# Refining a minibinder against prefoldin subunit alpha

The target was prefoldin subunit alpha from Halalkalicoccus paucihalophilus: MSMGGASPELQELSQQLQELDAQQNALEDEVESLQDEQAEITDAVSALDSLETGSTVQVPVGGGAYVRATVDDIDEVIVDVGGGFAAEQKRDDATETLQAKRNTLSERIDEIEAEIDEVSAEIDEVEQRAQQVQQQSQQQAMQQLQQQQNDEQ

The starting design was a minibinder of 69 residues: PKVIIYDLDGEEHELDSDEGLEFYNWLKENFGDDEFAPIFLDILKKFLESGDDDDEIKYQISEYANFFN

Folding the sequences together gives this model.
């Protein structure tokens, strides 16, 4: 890997690529996590649409155990609203809040996807520069070999 | 309109109209970096503006709430 005059620049470009690849993977993992959260919100909205006061549900208590419970009042829904707070809302209001949360996540995903596109463009630029540096090293090596052959005459 | 907050110990704190406005203003100053803060503030603002005397909005504190310290 250590090539004559190109070695320090190629090492910097290789390290840049490693950092950009790590950044891209982290952004992709964040998108996946936000999409999983959106899917949970979608399931919650669907559940609220089908549940009624008096519906029987199974409530997880941990360890794979559930307690059978009855919905006491479908117009008393508890929704996390951030900052360590949860609000009690009527079903239709809770659905609206959950849909707003899902839209906020979609906007964040769009922002992260734009960042992923920017990182991909930087990766392409660094790869192109690394190719140029390698070609210059090969040209210099060919010139030195040619001079060596000429000098042996 | 009444704002009811259940703290971490499950104790109920009932806020009158002036205290509800204090809570709203506290949220604006302390909660503004949360990605869902605009949603929460809008819900609370609309309730404080349009709730009848008998209407209640209930919140539960799950963590990191300093309003009652």

The site centred on a target hairpin, two strands joined by a turn through Gly82, Gly83 and Gly84. The binder's first helix covered target Phe85, its third strand paired with the hairpin's edge, and its second helix reached a target helix bearing Ala100, Lys101, Thr104 and Leu105.

All structures and binding outcomes here came from computation, not measurement. Each trial edited the best binder so far, called the template.

## The second helix and its surroundings

Trial 1 changed phenylalanine 40 to isoleucine in the binder's second helix, where the ring had rested on target Val81 and Phe85. Compared with the template, the variant showed a loss of predicted affinity. It could not be placed reliably on the target, perhaps because a short, branched side chain covered the hairpin less well than a flat ring.

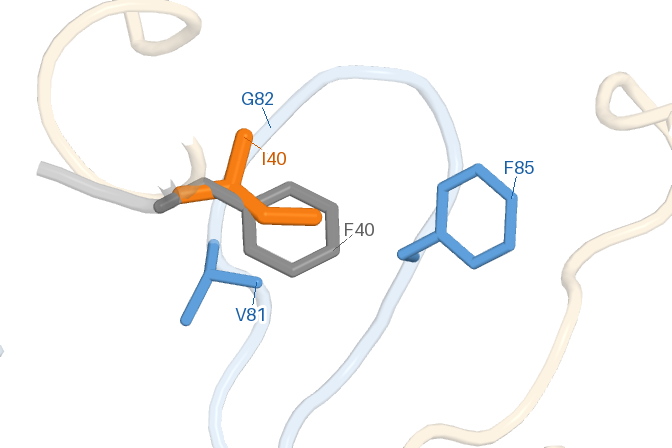
Phenylalanine 40 to isoleucine, with the old side chain gray, the new one orange, and target Val81, Gly82 and Phe85 blue. Throughout, dashed lines are the polar contacts of just the one model drawn; the text counts only contacts that most of the models share.

Trial 2 changed aspartate 34 to tyrosine, isoleucine 43 to asparagine and glutamine 60 to isoleucine. Binder Asp34, in a loop, had hydrogen-bonded to the backbone of target Gly83, while Ile43 had grazed target Gln89 and Thr97. Binder Gln60 had touched target Ile78 and paired with Ala86. The computed verdict was an impaired binder. No dependable pose emerged to show which edit mattered.

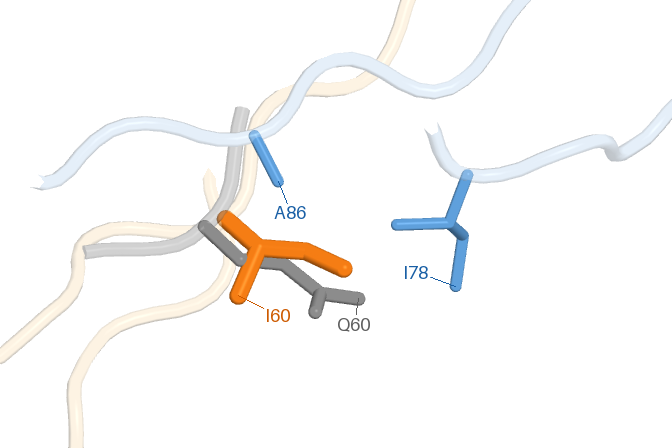
Glutamine 60 to isoleucine, beside target Ile78 and Ala86.

Trial 3 changed isoleucine 39 to methionine, where the second helix had met target Ala100 and Lys101. Under this edit, predicted affinity fell sharply. The new contacts were uncertain, but the spot may have needed a compact, branched shape as well as hydrophobicity.

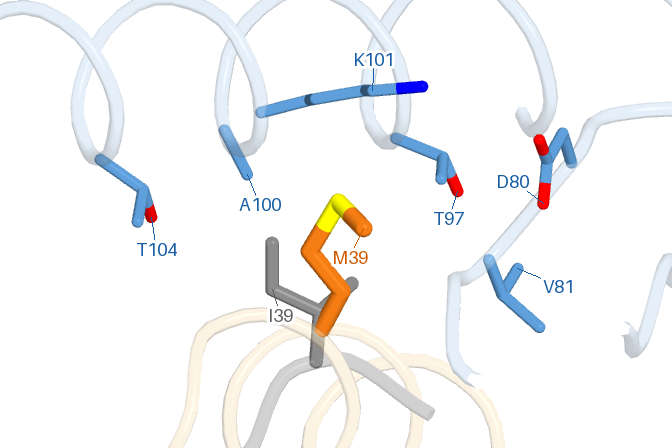
Isoleucine 39 to methionine, near target Thr97, Ala100 and Lys101.

Trial 4 changed phenylalanine 36 to serine in the same helix, replacing a ring that lay against target Lys101, Thr104 and Leu105. The model suggested that this greatly hindered recognition. It found no convincing pose, plausibly because small, polar serine left the nonpolar parts of those residues uncovered.

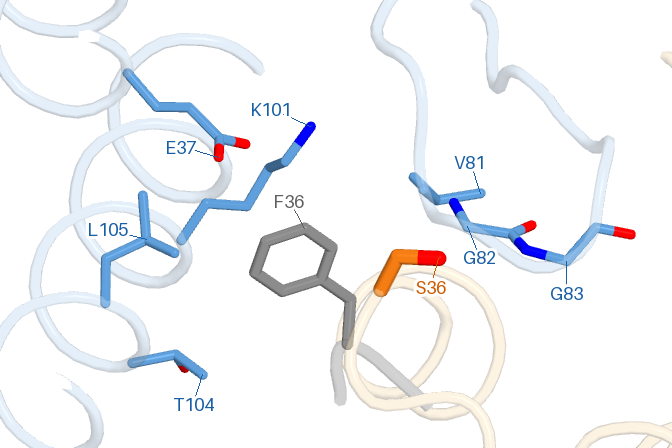
Phenylalanine 36 to serine, laid onto the template's pose near target Lys101, Thr104 and Leu105.

Trial 5 changed leucine 27 to tryptophan, isoleucine 39 to glutamate, phenylalanine 40 to leucine and glutamine 60 to phenylalanine. Binder Leu27 and Phe40 had shared target Phe85, while Ile39 had met the target helix and Gln60 the hairpin's edge. Relative to the template, modelled affinity declined. The pose was unresolved, and a charge at binder position 39 was only one possible cause.

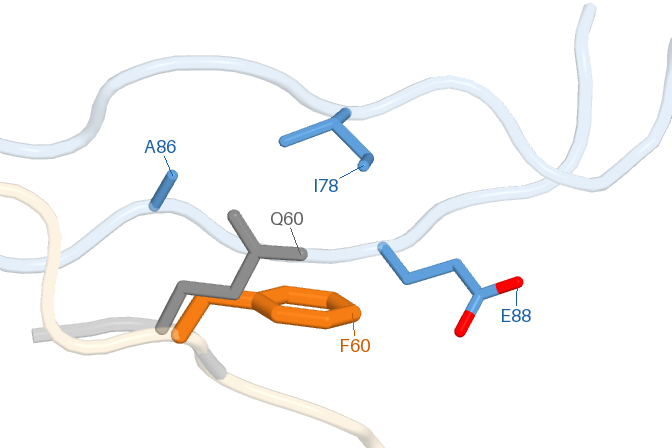
Glutamine 60 to phenylalanine, with target Ile78, Ala86 and Glu88.

Trial 6 changed phenylalanine 31 to asparagine, phenylalanine 40 to tryptophan and tyrosine 59 to arginine. These rings had touched, respectively, the target's glycine turn, its Val81 and Phe85, and its Ala87. The prediction was a weaker binder. No trustworthy placement was found, leaving lost packing and crowding by tryptophan as possible explanations.

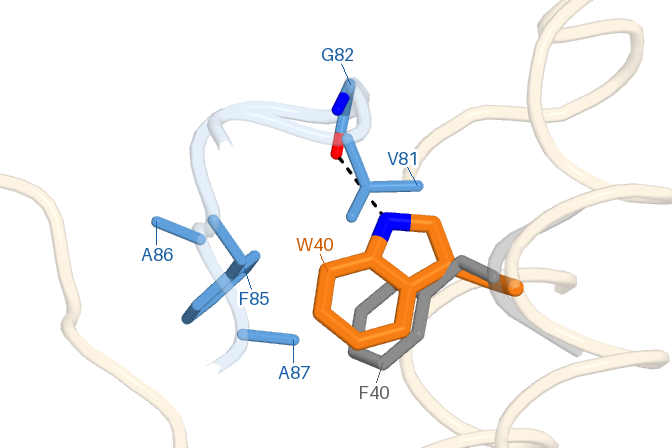
Phenylalanine 40 to tryptophan, near target Val81, Phe85 and Ala87.

Trial 7 changed glutamate 35 to asparagine, phenylalanine 36 to asparagine and lysine 58 to tyrosine. Binder Glu35 had brushed target Thr104 and Leu105, which Phe36 covered, and Lys58 had shared a backbone hydrogen bond with target Glu88. Predicted affinity moved downward, so the starting design remained the template. Although the new contacts were unclear, trial 4 made the missing ring at position 36 a likely cause.

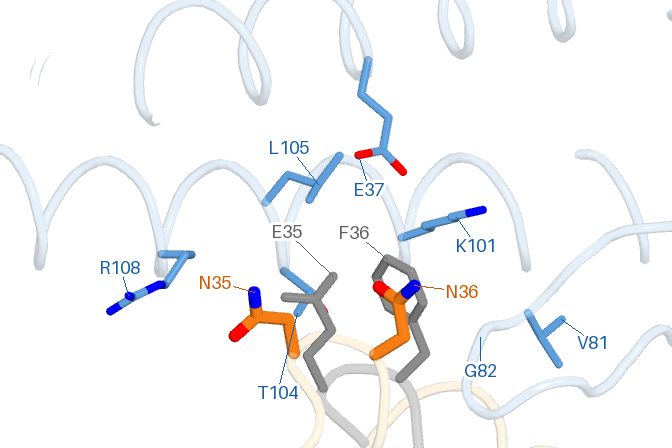
Phenylalanine 36 to asparagine and glutamate 35 to asparagine, facing target Lys101, Thr104 and Leu105.

## The first helix and the connecting loop

Trial 8 changed phenylalanine 31 to methionine, glutamate 35 to leucine and glutamate 56 to leucine. Binder Phe31 had lain on target Gly82 and Gly83, Glu35 had scarcely reached the target helix, and Glu56 had no steady partner. The model suggested enhanced recognition, and all three edits entered the template. Binder Leu35 now nestled against target Thr104 and Arg108, Met31 touched target Gly82, and Leu56 remained unengaged. The added nonpolar packing at position 35 may have helped, though no variant isolated it.

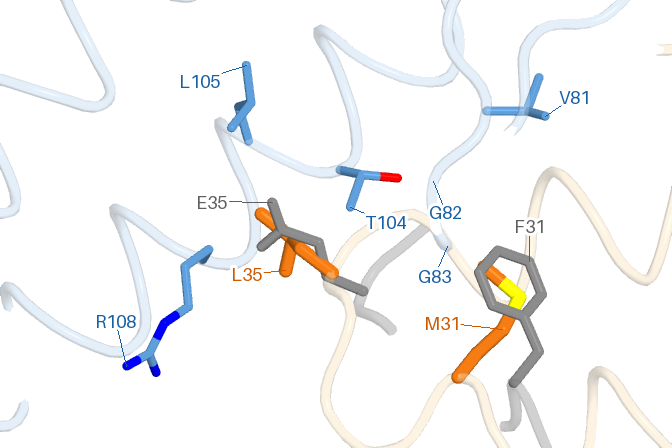
Glutamate 35 to leucine and phenylalanine 31 to methionine, with target Gly82, Gly83, Thr104 and Arg108.

Trial 9 changed aspartate 34 to glutamate, leucine 35 to lysine and phenylalanine 40 to leucine. The old residues had met the target's turn, helix and hairpin face, respectively. Against the template, the variant lost predicted affinity. Binder Lys35 formed a salt bridge with target Glu37, and Leu40 still reached target Val81 and Phe85. However, binder positions 34 and 62 each lost a hydrogen bond to the turn, and Trp26 and Met31 lost their hairpin packing. The salt bridge apparently could not offset a looser fit.

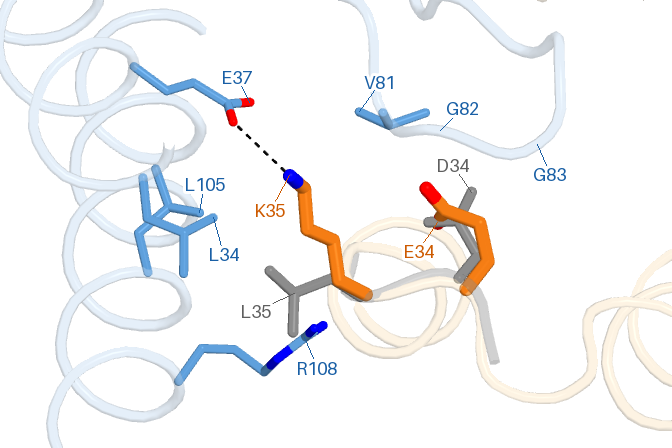
Leucine 35 to lysine and aspartate 34 to glutamate, near target Glu37, Gly82, Gly83 and Leu105.

Trial 10 changed isoleucine 5 to leucine, leucine 27 to arginine, phenylalanine 36 to arginine and isoleucine 43 to phenylalanine. Binder Leu27 and, faintly, Ile5 had touched target Phe85, while Phe36 had covered the target helix and Ile43 had met target Thr97. The computed verdict was a severely impaired binder. It had no reliable pose, possibly because two charged residues now occupied hydrophobic positions.

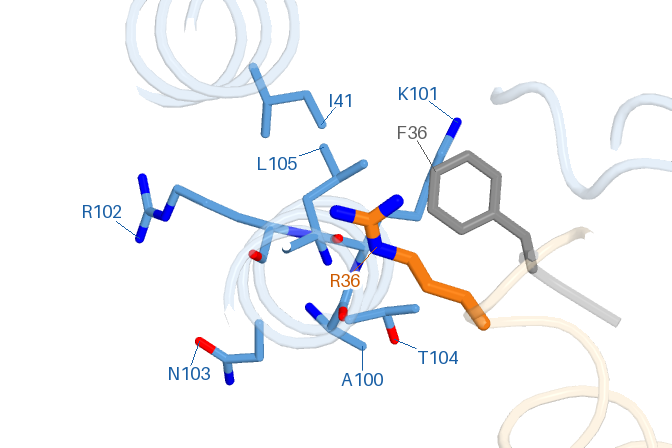
Phenylalanine 36 to arginine, laid onto the template's pose beside target Lys101, Thr104 and Leu105.

## The edge strand and the tail

Trial 11 changed lysine 58 to tyrosine alone, at the strand position paired with target Glu88. Predicted affinity rose sharply, and the variant became the template. Binder Tyr58 settled on target Ala87, Ile57 took over the backbone bond to target Glu88, and Asp54 gained a salt bridge with target Lys90. Binder Tyr59 left target Ala87, and Gln60 and Ser62 each lost a hydrogen bond. The strand seemed to have slid by one residue into a better fit. In trial 7, the accompanying edits had probably masked this benefit.

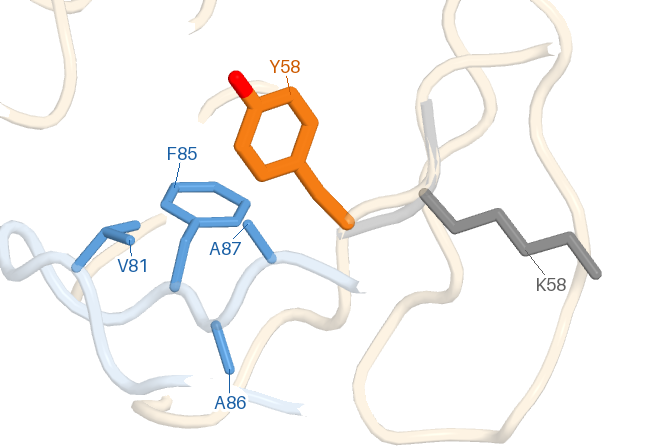
Lysine 58 to tyrosine, with the old binder laid onto the new pose near target Phe85, Ala86 and Ala87.

Trial 12 changed phenylalanine 67 to tyrosine, at a tail position with no lasting target contact. The model suggested essentially unchanged recognition, and the template was kept. The added hydroxyl found no target partner, probably explaining the result, although binder Phe40 lost touch with target Gly82.

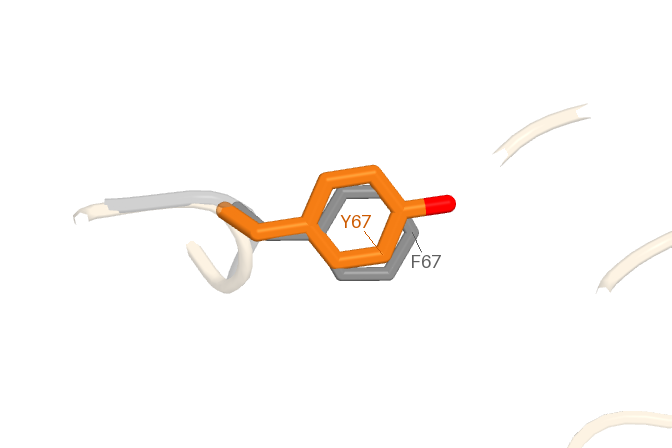
Phenylalanine 67 to tyrosine, with no target residue close enough to draw.

Trial 13 changed isoleucine 5 to alanine, aspartate 54 to glutamate, glutamine 60 to asparagine and isoleucine 61 to methionine. Binder Ile5, Gln60 and Ile61 had all touched target Phe85, and Asp54 had paired with target Lys90. Compared with the template, predicted affinity dropped. The salt bridge survived, but binder Ala5 fell short of target Phe85 and Met61 lacked isoleucine's contact with target Asp80, suggesting thinner packing around the hairpin.

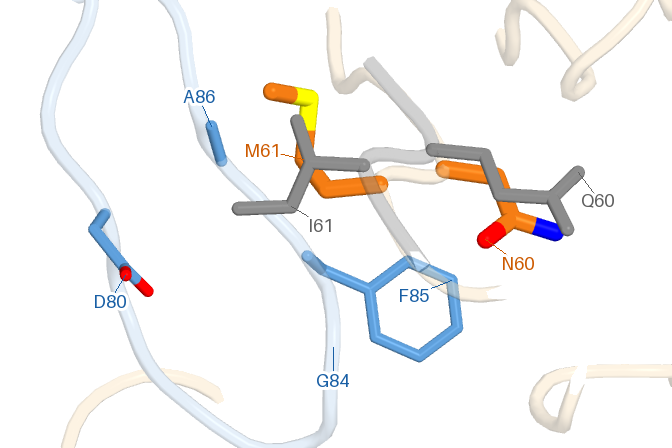
Isoleucine 61 to methionine and glutamine 60 to asparagine, with target Asp80, Gly84, Phe85 and Ala86.

## Around the two helices

Trial 14 changed leucine 35 to tyrosine, phenylalanine 36 to threonine and alanine 65 to tryptophan. The first two had covered the target helix, and Ala65 had tucked against target Gly84 and Phe85. The prediction was a poorer binder. Binder Tyr35 reached target Thr104 and Leu105, but Thr36 only skimmed the target and Trp65 held no steady contact. Too little bulk at 36, or too much at 65, could have been responsible.

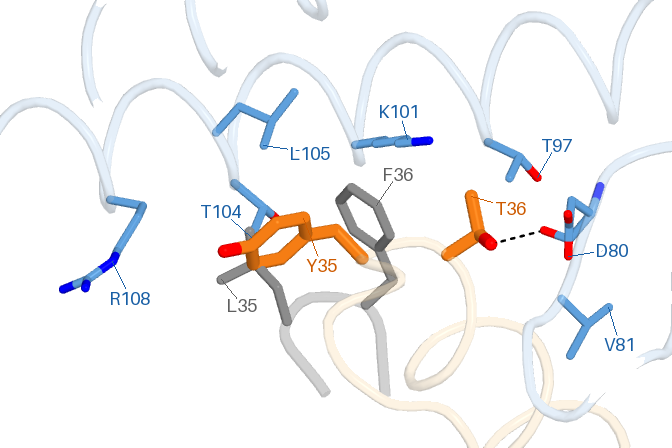
Phenylalanine 36 to threonine and leucine 35 to tyrosine, near target Lys101, Thr104, Leu105 and Arg108.

Trial 15 changed leucine 21 to isoleucine, at a first-helix position outside the interface. Predicted affinity hardly moved, and the template stayed. Isoleucine likewise made no steady target contact, so this conservative edit probably left the binding surface intact.

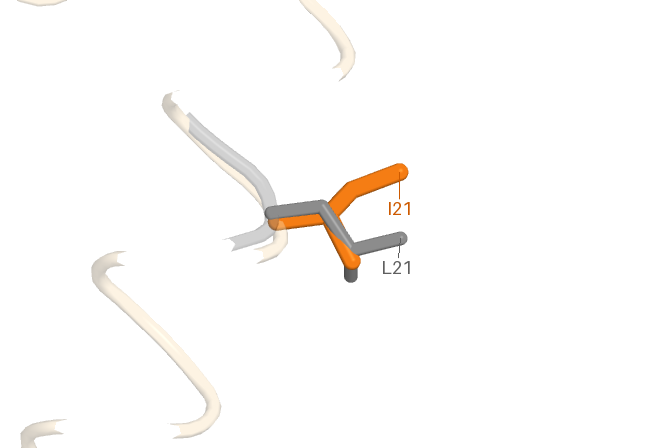
Leucine 21 to isoleucine, with no target residue near enough to show.

Trial 16 changed serine 17 to tyrosine, glutamate 19 to lysine, asparagine 25 to aspartate and phenylalanine 40 to histidine. Only Phe40 had steadily touched the target, at Val81, Gly82 and Phe85. The model suggested improved recognition, and all four edits were kept. Binder His40 still lay against target Val81 and Phe85 and added hydrogen bonds to the backbone of Val81 and Gly82, while binder Asp34 let go of the turn. The other edited residues stayed off the target. A flat ring able to hydrogen-bond was a plausible reason, but histidine was never tested alone.

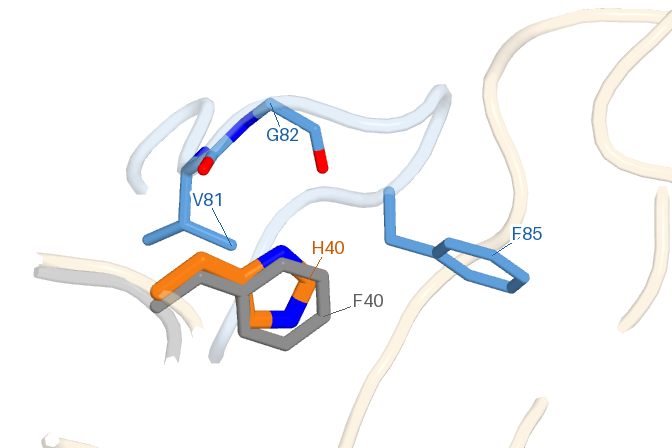
Phenylalanine 40 to histidine, with target Val81, Gly82 and Phe85.

## The whole interface

The best design combined the edits of trials 8, 11 and 16 and was predicted to bind far better than the start.

Its sequence was: PKVIIYDLDGEEHELDYDKGLEFYDWLKENMGDDLFAPIHLDILKKFLESGDDDDLIYYQISEYANFFN

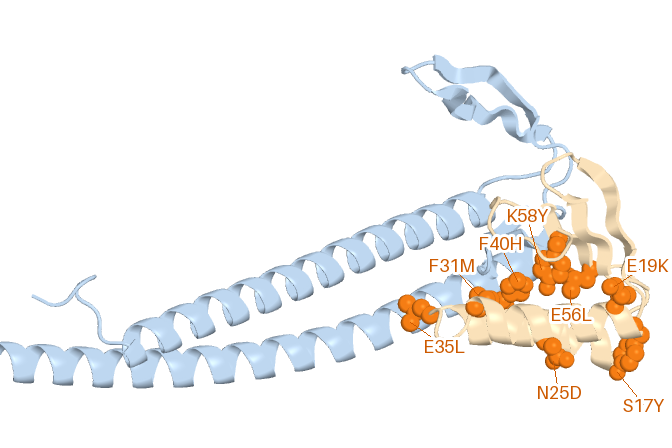
The final complex, with the target pale blue, the binder pale orange and side chains that differ from the start as orange spheres.

Against the target helix, the predictions favored hydrophobic binder residues: phenylalanine at 36, isoleucine at 39 and, less certainly, leucine at 35. At the hairpin, they favored tyrosine at 58, a strand paired with the target's edge, and a modest ring at 40, possibly best as histidine. Binder Ile5, Phe23, Trp26, Leu27, Ile61 and Ala65 enclosed target Phe85, though none was tested singly.

The predictions disfavored serine at 36, methionine at 39 and isoleucine at 40. Combined edits also argued, more tentatively, against other polar replacements at 36, charges at 27 or 39, and bulk at 65.